Client: Here is the target, the co-chaperonin GroES from Streptococcaceae: MLKPLADRVVLRIKEEEEKSLGGIVLASAAQEKPQVAEVVAVGPGKTTPHGTVIAPTVQVGDAVLFEKFAGTNVKFEGEDFLIIKESDILAIV

And here is the starting design, a 63-residue minibinder: MSEAERRARRARLERKASNVRISLPLVRRKVARHPGNERYRYVFRFLQELLAETEAAIAELNS

Here is the predicted structure of the unmutated complex.
């Protein structure tokens, strides 16, 4: 299991639905349609200058929408994940 | 569908609706602050439709 640091969150992108809709979904996802991802791991939270840890607002199992081009792609145990900052999450759904 | 399964499905749908309701004003602010960003407007519309679909599904479970 990937263990993100600080305010980082690990996502698994839900590609299945887009693939089933074909070219129309791909065009939308490339320009306007939000990518939905599942939160699979959550970091411990950001530590403030005063030493307080601010817990993340998302939790494992949440479906989220996130900023275009956010984060870093990581392959772990043959599966693709995206590691992003919590601030790059637009919405919880 | 058993009573337990119906109760679990309702709980999942209500959590989803709650999450979307909390997210909508946050995305609305991004739309207002970034009027040229078509993606934020699309996300806002997507969330509105998702909320409507989710509330309809809850209503069907309650009927």
């Amino acid at each position: 299991m990937l263990k993100p640091l600080a305010d980082r969150v690990v996502l698994r992108i839900k590609e299945e639905e887009e693939k089933s809709l074909g070219g129309i979904v791909l065009a939308s996802a490339a320009q306007e349609k939000p990518q939905v991802a599942e939160v699979v791991a959550v970091g411990p939270g950001k530590t403030t200058p005063h030493g307080t840890v601010i817990a993340p607002t998302v939790q494992v199992g949440d479906a989220v929408l996130f900023e275009k081009f956010a984060g870093t792609n990581v392959k772990f145990e043959g599966e693709d994940f995206l590691i992003i900052k919590e601030s790059d999450i637009l919405a919880i759904v | 569908m058993s009573e337990a399964e119906r109760r679990a499905r309702r709980a999942r749908l209500e959590r989803k609706a709650s999450n979307v309701r909390i997210s909508l004003p946050l995305v609305r602010r991004k739309v207002a602050r970034h009027p040229g960003n078509e993606r934020y407007r699309y996300v806002f519309r997507f969330l509105q439709e998702l909320l409507a679909e989710t509330e309809a599904a809850i209503a069907e479970l309650n009927s």

How does it sit?

Consultant: The structures and outcomes I describe are all computed, not measured. Two binder helices lie against target strands and neighbouring loops. On helix 1, Asn19, Val20, Ser23 and Lys30 follow the target's last residues, Leu90 to Val93. Helix 2 also touches that stretch, and covers the target's Glu32 to Pro34 and Leu65 to Lys68.

Client: Binder Lys30 forms a salt bridge with target Glu67 and rests on Leu90. Briefly: K30A and binding?

Consultant: The prediction is that it impairs it. The variant cannot be placed reliably, but alanine presumably lacks both the charge and the reach for those contacts.

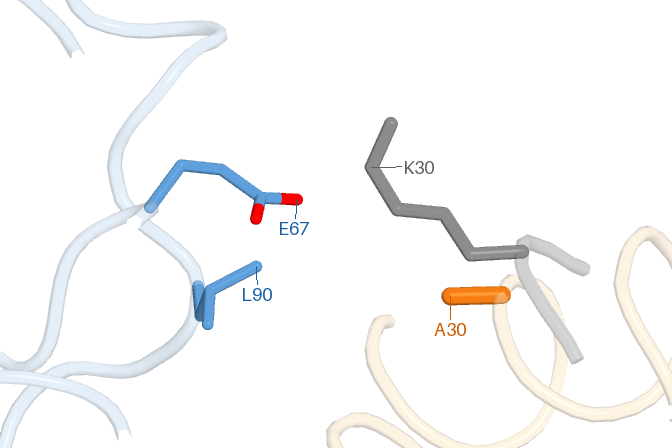
K30A beside target Glu67 and Leu90, with the old side chain gray, the new one orange and target residues blue. These views use one predicted model apiece and draw its polar contacts as dashes; the text goes by what most predictions agree on, which may be fewer bonds.

Client: Binder Ser23 touches target Ala91 and hydrogen-bonds to the backbone of Ile92. Would S23F compromise the binder's hold?

Consultant: Yes, severely, by prediction. No dependable pose emerges. Phenylalanine has no hydroxyl for that bond and is probably too bulky so close to the strand.

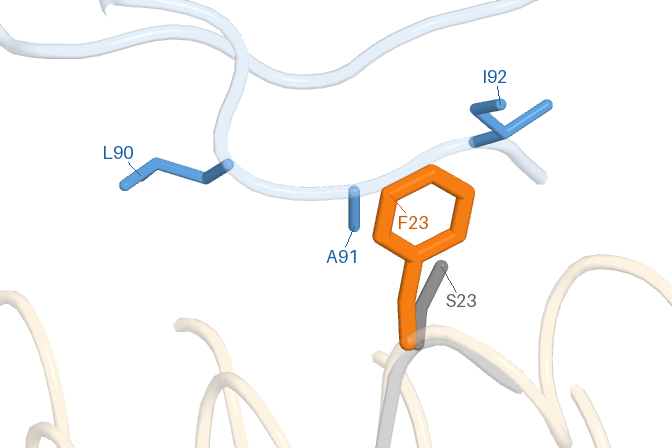
S23F with target Leu90, Ala91 and Ile92.

Client: Binder Asn19 lies against target Ile92 and Val93. N19Y: good idea or bad idea?

Consultant: Bad idea; predicted binding drops sharply. The binder's placement is uncertain, though a large ring may fit poorly against the end of the target chain.

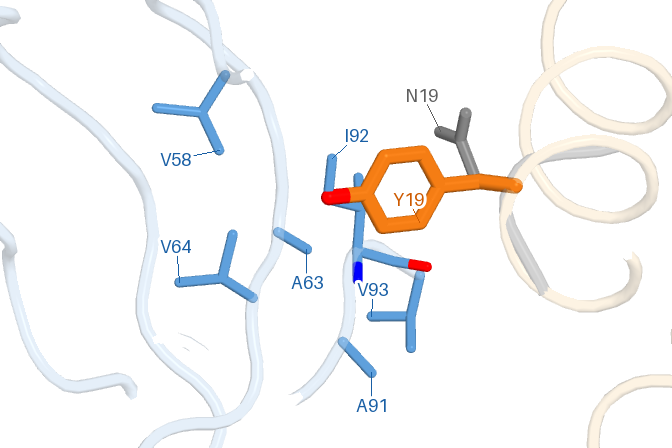
N19Y among target residues including Ala91, Ile92 and Val93.

Client: On helix 2, Tyr40 hydrogen-bonds to target Glu67 and presses against it and Leu90. What happens with Y40F?

Consultant: Modelled binding decreases. There is no trustworthy structure to inspect, but only the hydroxyl is removed, which suggests that its bond to the carboxylate matters.

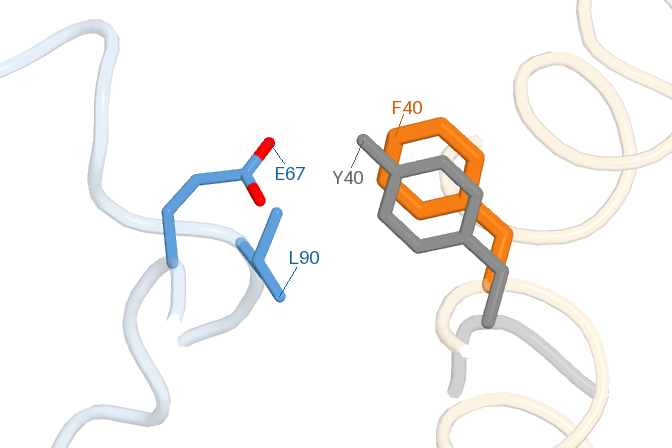
Y40F with target Glu67 and Leu90.

Client: Binder Val20 touches target Val93. What is the expected affinity change for V20Y?

Consultant: A decrease. The new contacts are unresolved; a compact side chain may simply nest against the target's valine better than a long, polar-tipped ring.

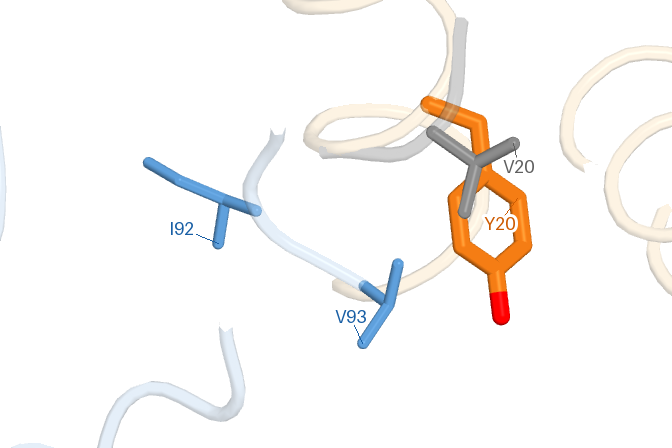
V20Y beside target Ile92 and Val93.

Client: Back to binder Lys30, the partner of target Glu67 and Leu90. Does K30N impair binding?

Consultant: Yes, predicted binding is greatly impaired, and no clear pose results. Like alanine, asparagine is short and uncharged. Its polar amide may also be a poorer neighbour for the leucine.

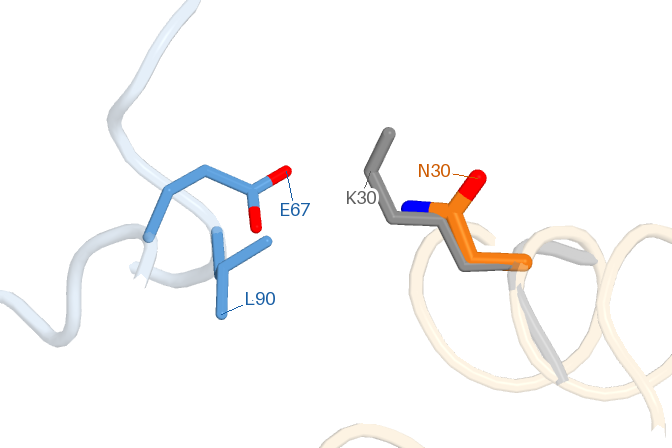
K30N with target Glu67 and Leu90.

Client: Binder Asn19 again, against target Ile92 and Val93. In brief, N19L and binding?

Consultant: Much weaker in the prediction, without a reliable placement. Leucine is close to asparagine in size, so the polar amide may matter here, even beside hydrophobic residues.

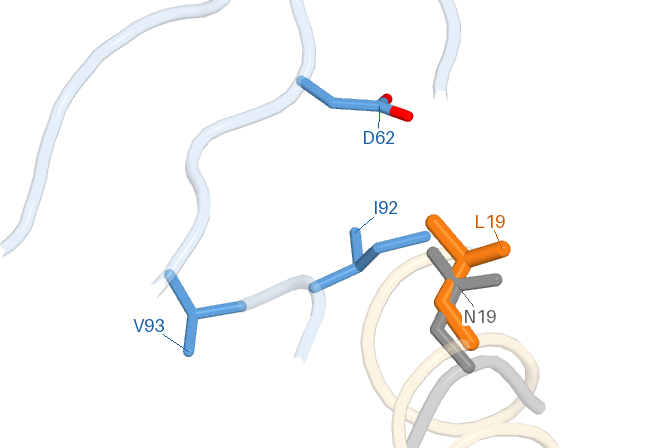
N19L near target Asp62, Ile92 and Val93.

Client: Phe46, on helix 2, covers target Pro34 and Leu65. Would F46V loosen the hold?

Consultant: Unlikely; the computed hold stays about the same. Val46 touches target Leu21 instead, and binder Tyr42 picks up target Leu26, while binder Asn19 leaves target Val93. The gains may offset the losses. The change is not kept.

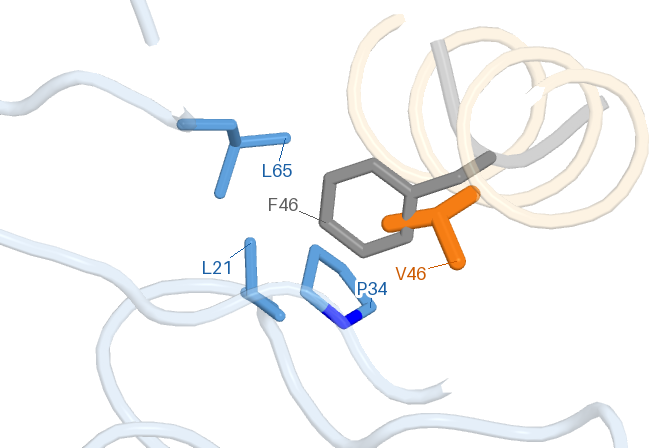
F46V with target Leu21, Pro34 and Leu65.

Client: Binder Ser23 still sits on target Ala91, bonded to the Ile92 backbone. Is S23G a good idea or a bad one?

Consultant: A bad one; expected binding falls steeply, and the pose is uncertain. Glycine, like phenylalanine, removes the hydroxyl, pointing to that bond as important. It may also destabilize the helix.

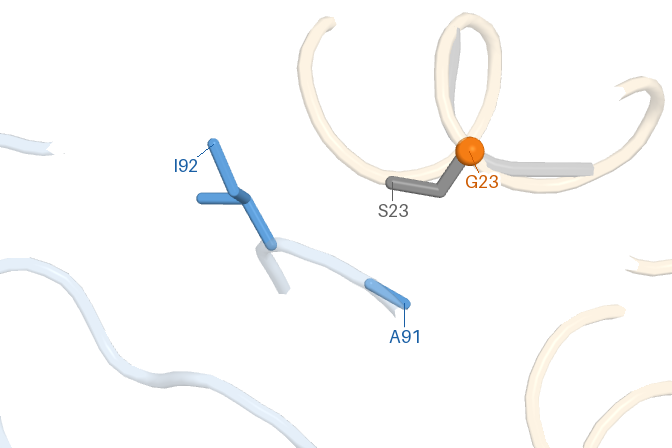
S23G beside target Ala91 and Ile92.

Client: Val43, on helix 2, rests on target Pro34. Suppose V43F is introduced. What happens to binding?

Consultant: It is predicted to decrease greatly. With no credible pose, I can only infer that the ring crowds a space suited to valine.

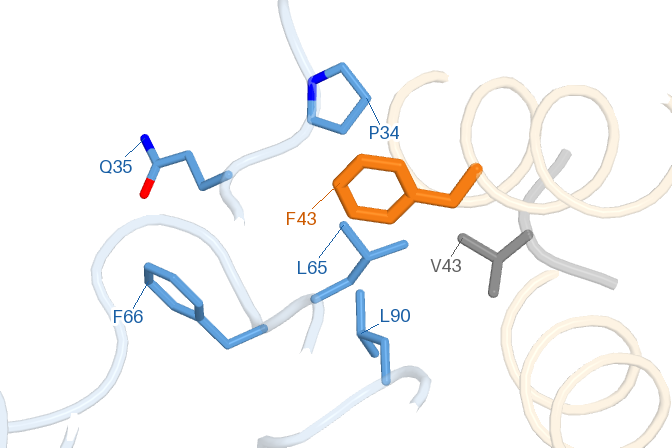
V43F among target residues including Pro34, Leu65 and Phe66.

Client: Returning to binder Val20, against target Val93, what affinity change is expected for V20P?

Consultant: A large decrease. The contacts cannot be assigned, but proline lacks the backbone NH a helix needs and could distort the segment carrying binder Asn19 and Ser23. The starting design remains the running best.

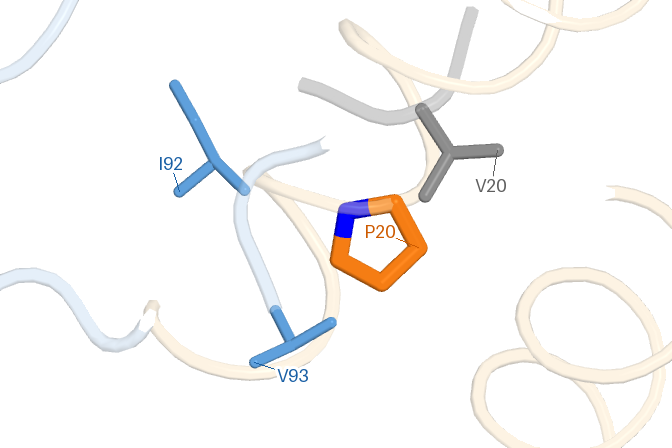
V20P with target Ile92 and Val93.

Client: Tyr42, on helix 2, lies across the target's Glu32, Lys33 and Pro34 loop. Does Y42K impair binding?

Consultant: No, it improves predicted binding and becomes the running best. Lys42 trades that packing for a salt bridge with target Glu32. Binder Leu13 also gains target Ile24, and binder Lys16 and Phe46 meet target Leu21. The charge pair, the added packing or relief from a rigid ring could each contribute.

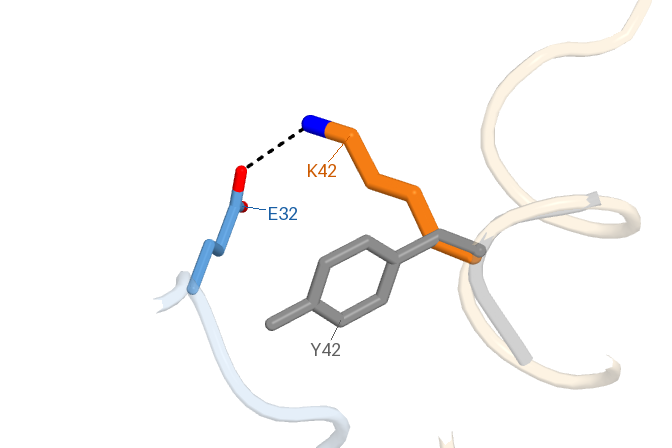
Y42K beside target Glu32.

Client: Now binder Lys42 pairs with target Glu32. Briefly: K42M and binding?

Consultant: It improves it again, by prediction, so Met42 is carried forward. The salt bridge goes, and packing against target Glu32, Lys33 and Pro34 returns. Charge is apparently dispensable: lysine and methionine both beat tyrosine, perhaps because a flexible, unbranched chain adapts better to this loop.

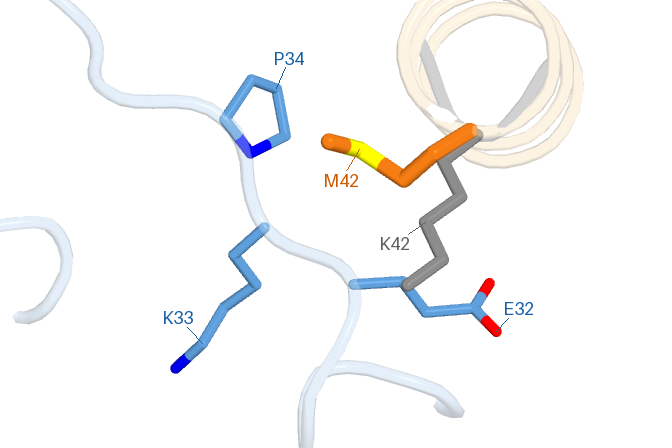
K42M with target Glu32, Lys33 and Pro34.

Client: In that design, Arg39 on helix 2 hydrogen-bonds to the backbone of target Phe66 and touches Glu67 and Lys68. Would R39H compromise the hold?

Consultant: Unlikely; the modelled hold tightens, and His39 joins Met42 in the running best. It keeps those contacts and adds a hydrogen bond to the target's Lys68 backbone. Binder Asn19 gains one to the target's Val93 backbone, although binder Leu13 loses target Ile24, and binder Phe46 loses target Leu21 and Leu26. The compact ring seems to suit this backbone, with the new bonds outweighing the lost packing.

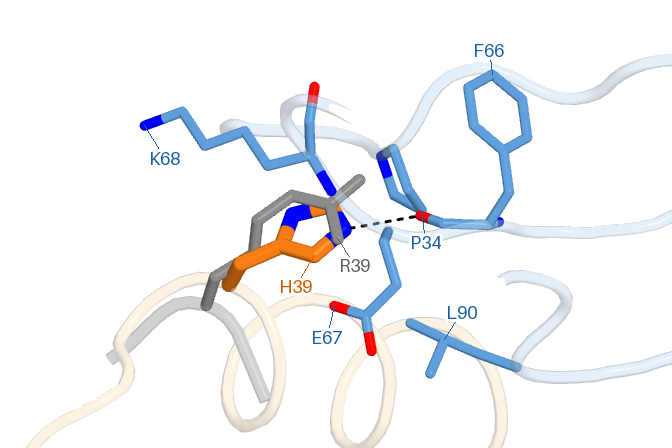
R39H among target residues including Phe66, Glu67 and Lys68.

Client: Leu47, on helix 2, now contacts target Leu65 and Ala91. L47F: good idea or bad?

Consultant: Bad; computed binding drops a long way, leaving no reliable pose. Both side chains are hydrophobic, so the ring's size or shape is the likely problem against these strands.

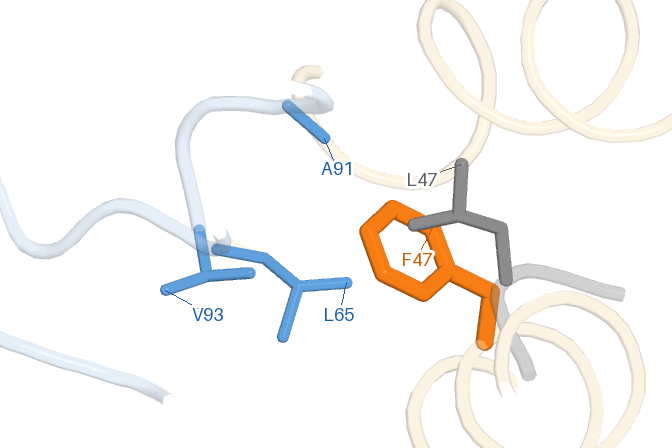
L47F with target Leu65, Ala91 and Val93.

Client: Binder Asn19 now bonds to the target's Val93 backbone, besides touching Ile92 and Val93. What happens if N19Y goes into this design?

Consultant: Predicted binding decreases. Tyr19 retains only target Ile92. Binder Val20 loses target Val93, and binder Ser23 loses its backbone bond. Binder Leu13 gains target Ile24, and binder Lys16 and Phe46 gain target Leu21, but these apparently cannot replace the grip on the chain's end.

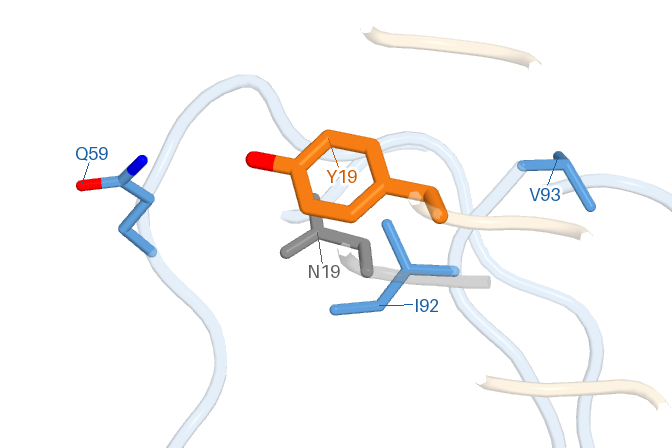
N19Y near target Gln59, Ile92 and Val93.

Client: Arg12, on helix 1, has no lasting contact with the target. What is the expected affinity change for R12E?

Consultant: None to speak of. Glu12 also finds no steady partner, which may be why the charge reversal is tolerated. Binder Arg9 bonds to the target's Gly22 backbone and binder Phe46 regains target Leu21 and Leu26, while binder Asn19 loses its backbone bond. Arg12 stays.

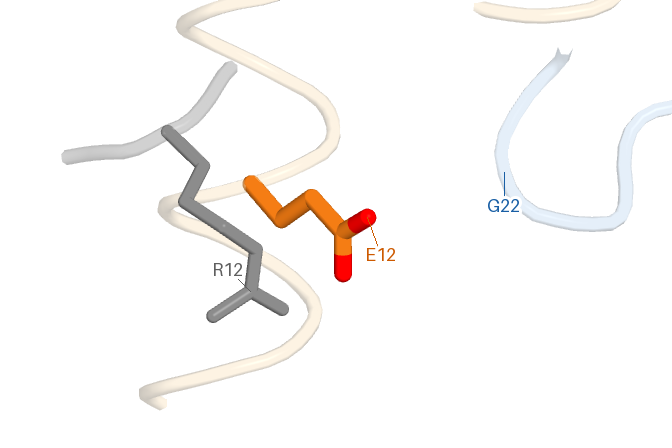
R12E with target Gly22.

Client: The running best still has Asn19 against target Ile92 and Val93, with its backbone bond. Does N19L impair binding here?

Consultant: Yes, modelled binding is impaired. Leu19 touches only target Ile92, and binder Val20 again loses target Val93, even as binder Leu13 and Lys16 engage target Ile24 and Leu21, respectively. Both replacements lack the amide, which plausibly holds the target's last residue in place.

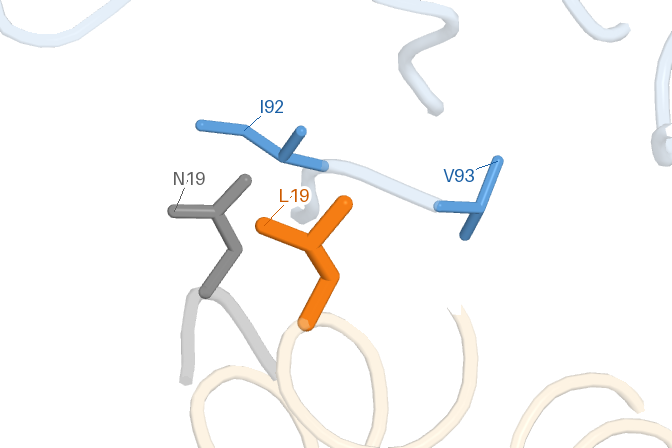
N19L beside target Ile92 and Val93.

Client: Lys16, on helix 1, only grazes target Val93. In short, K16L and binding?

Consultant: No real effect is predicted. Leu16 settles against target Leu21 and Val93, binder Leu13 reaches target Ile24, and binder Phe46 and Glu49 meet target Leu26. The contacts do not explain why this extra packing brings no gain. Lys16 stays.

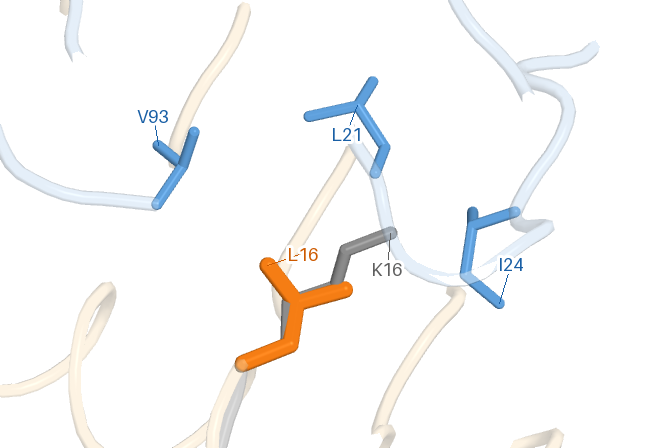
K16L with target Leu21, Ile24 and Val93.

Client: Which design ranks best overall?

Consultant: The R39H/Y42M variant of the start, with far better predicted binding and a confidently modelled interface: MSEAERRARRARLERKASNVRISLPLVRRKVARHPGNEHYRMVFRFLQELLAETEAAIAELNS

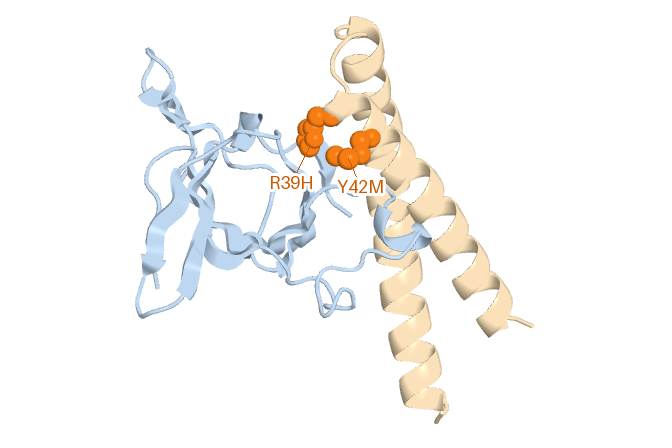
The whole final complex, with the target pale blue, the binder pale orange and the R39H/Y42M side chains as orange spheres.

Client: So what does this target want from a binder?

Consultant: The predictions favor compact polar side chains that hydrogen-bond to its backbone: binder Asn19 to target Val93, Ser23 to target Ile92, and His39 to target Phe66 and Lys68. They also favor binder Tyr40, whose hydroxyl meets target Glu67, and the long Lys30, although in the final design it rests on target Leu90 without its salt bridge.

Around these, they favor moderately sized hydrophobic residues on the binder: Val20 against target Val93, Val43 against target Pro34, Leu47 against target Leu65 and Ala91, and flexible Met42 along the target's Glu32 to Pro34 loop. Binder positions 12, 16 and 46 each tolerate the one change tried, and extra contact with target Leu21 to Leu26 brings no consistent benefit.

They argue against aromatic rings at binder positions 19, 20, 23, 43 and 47, proline at 20, short side chains at 30, and removing the hydrogen-bonding groups at 19, 23 and 40.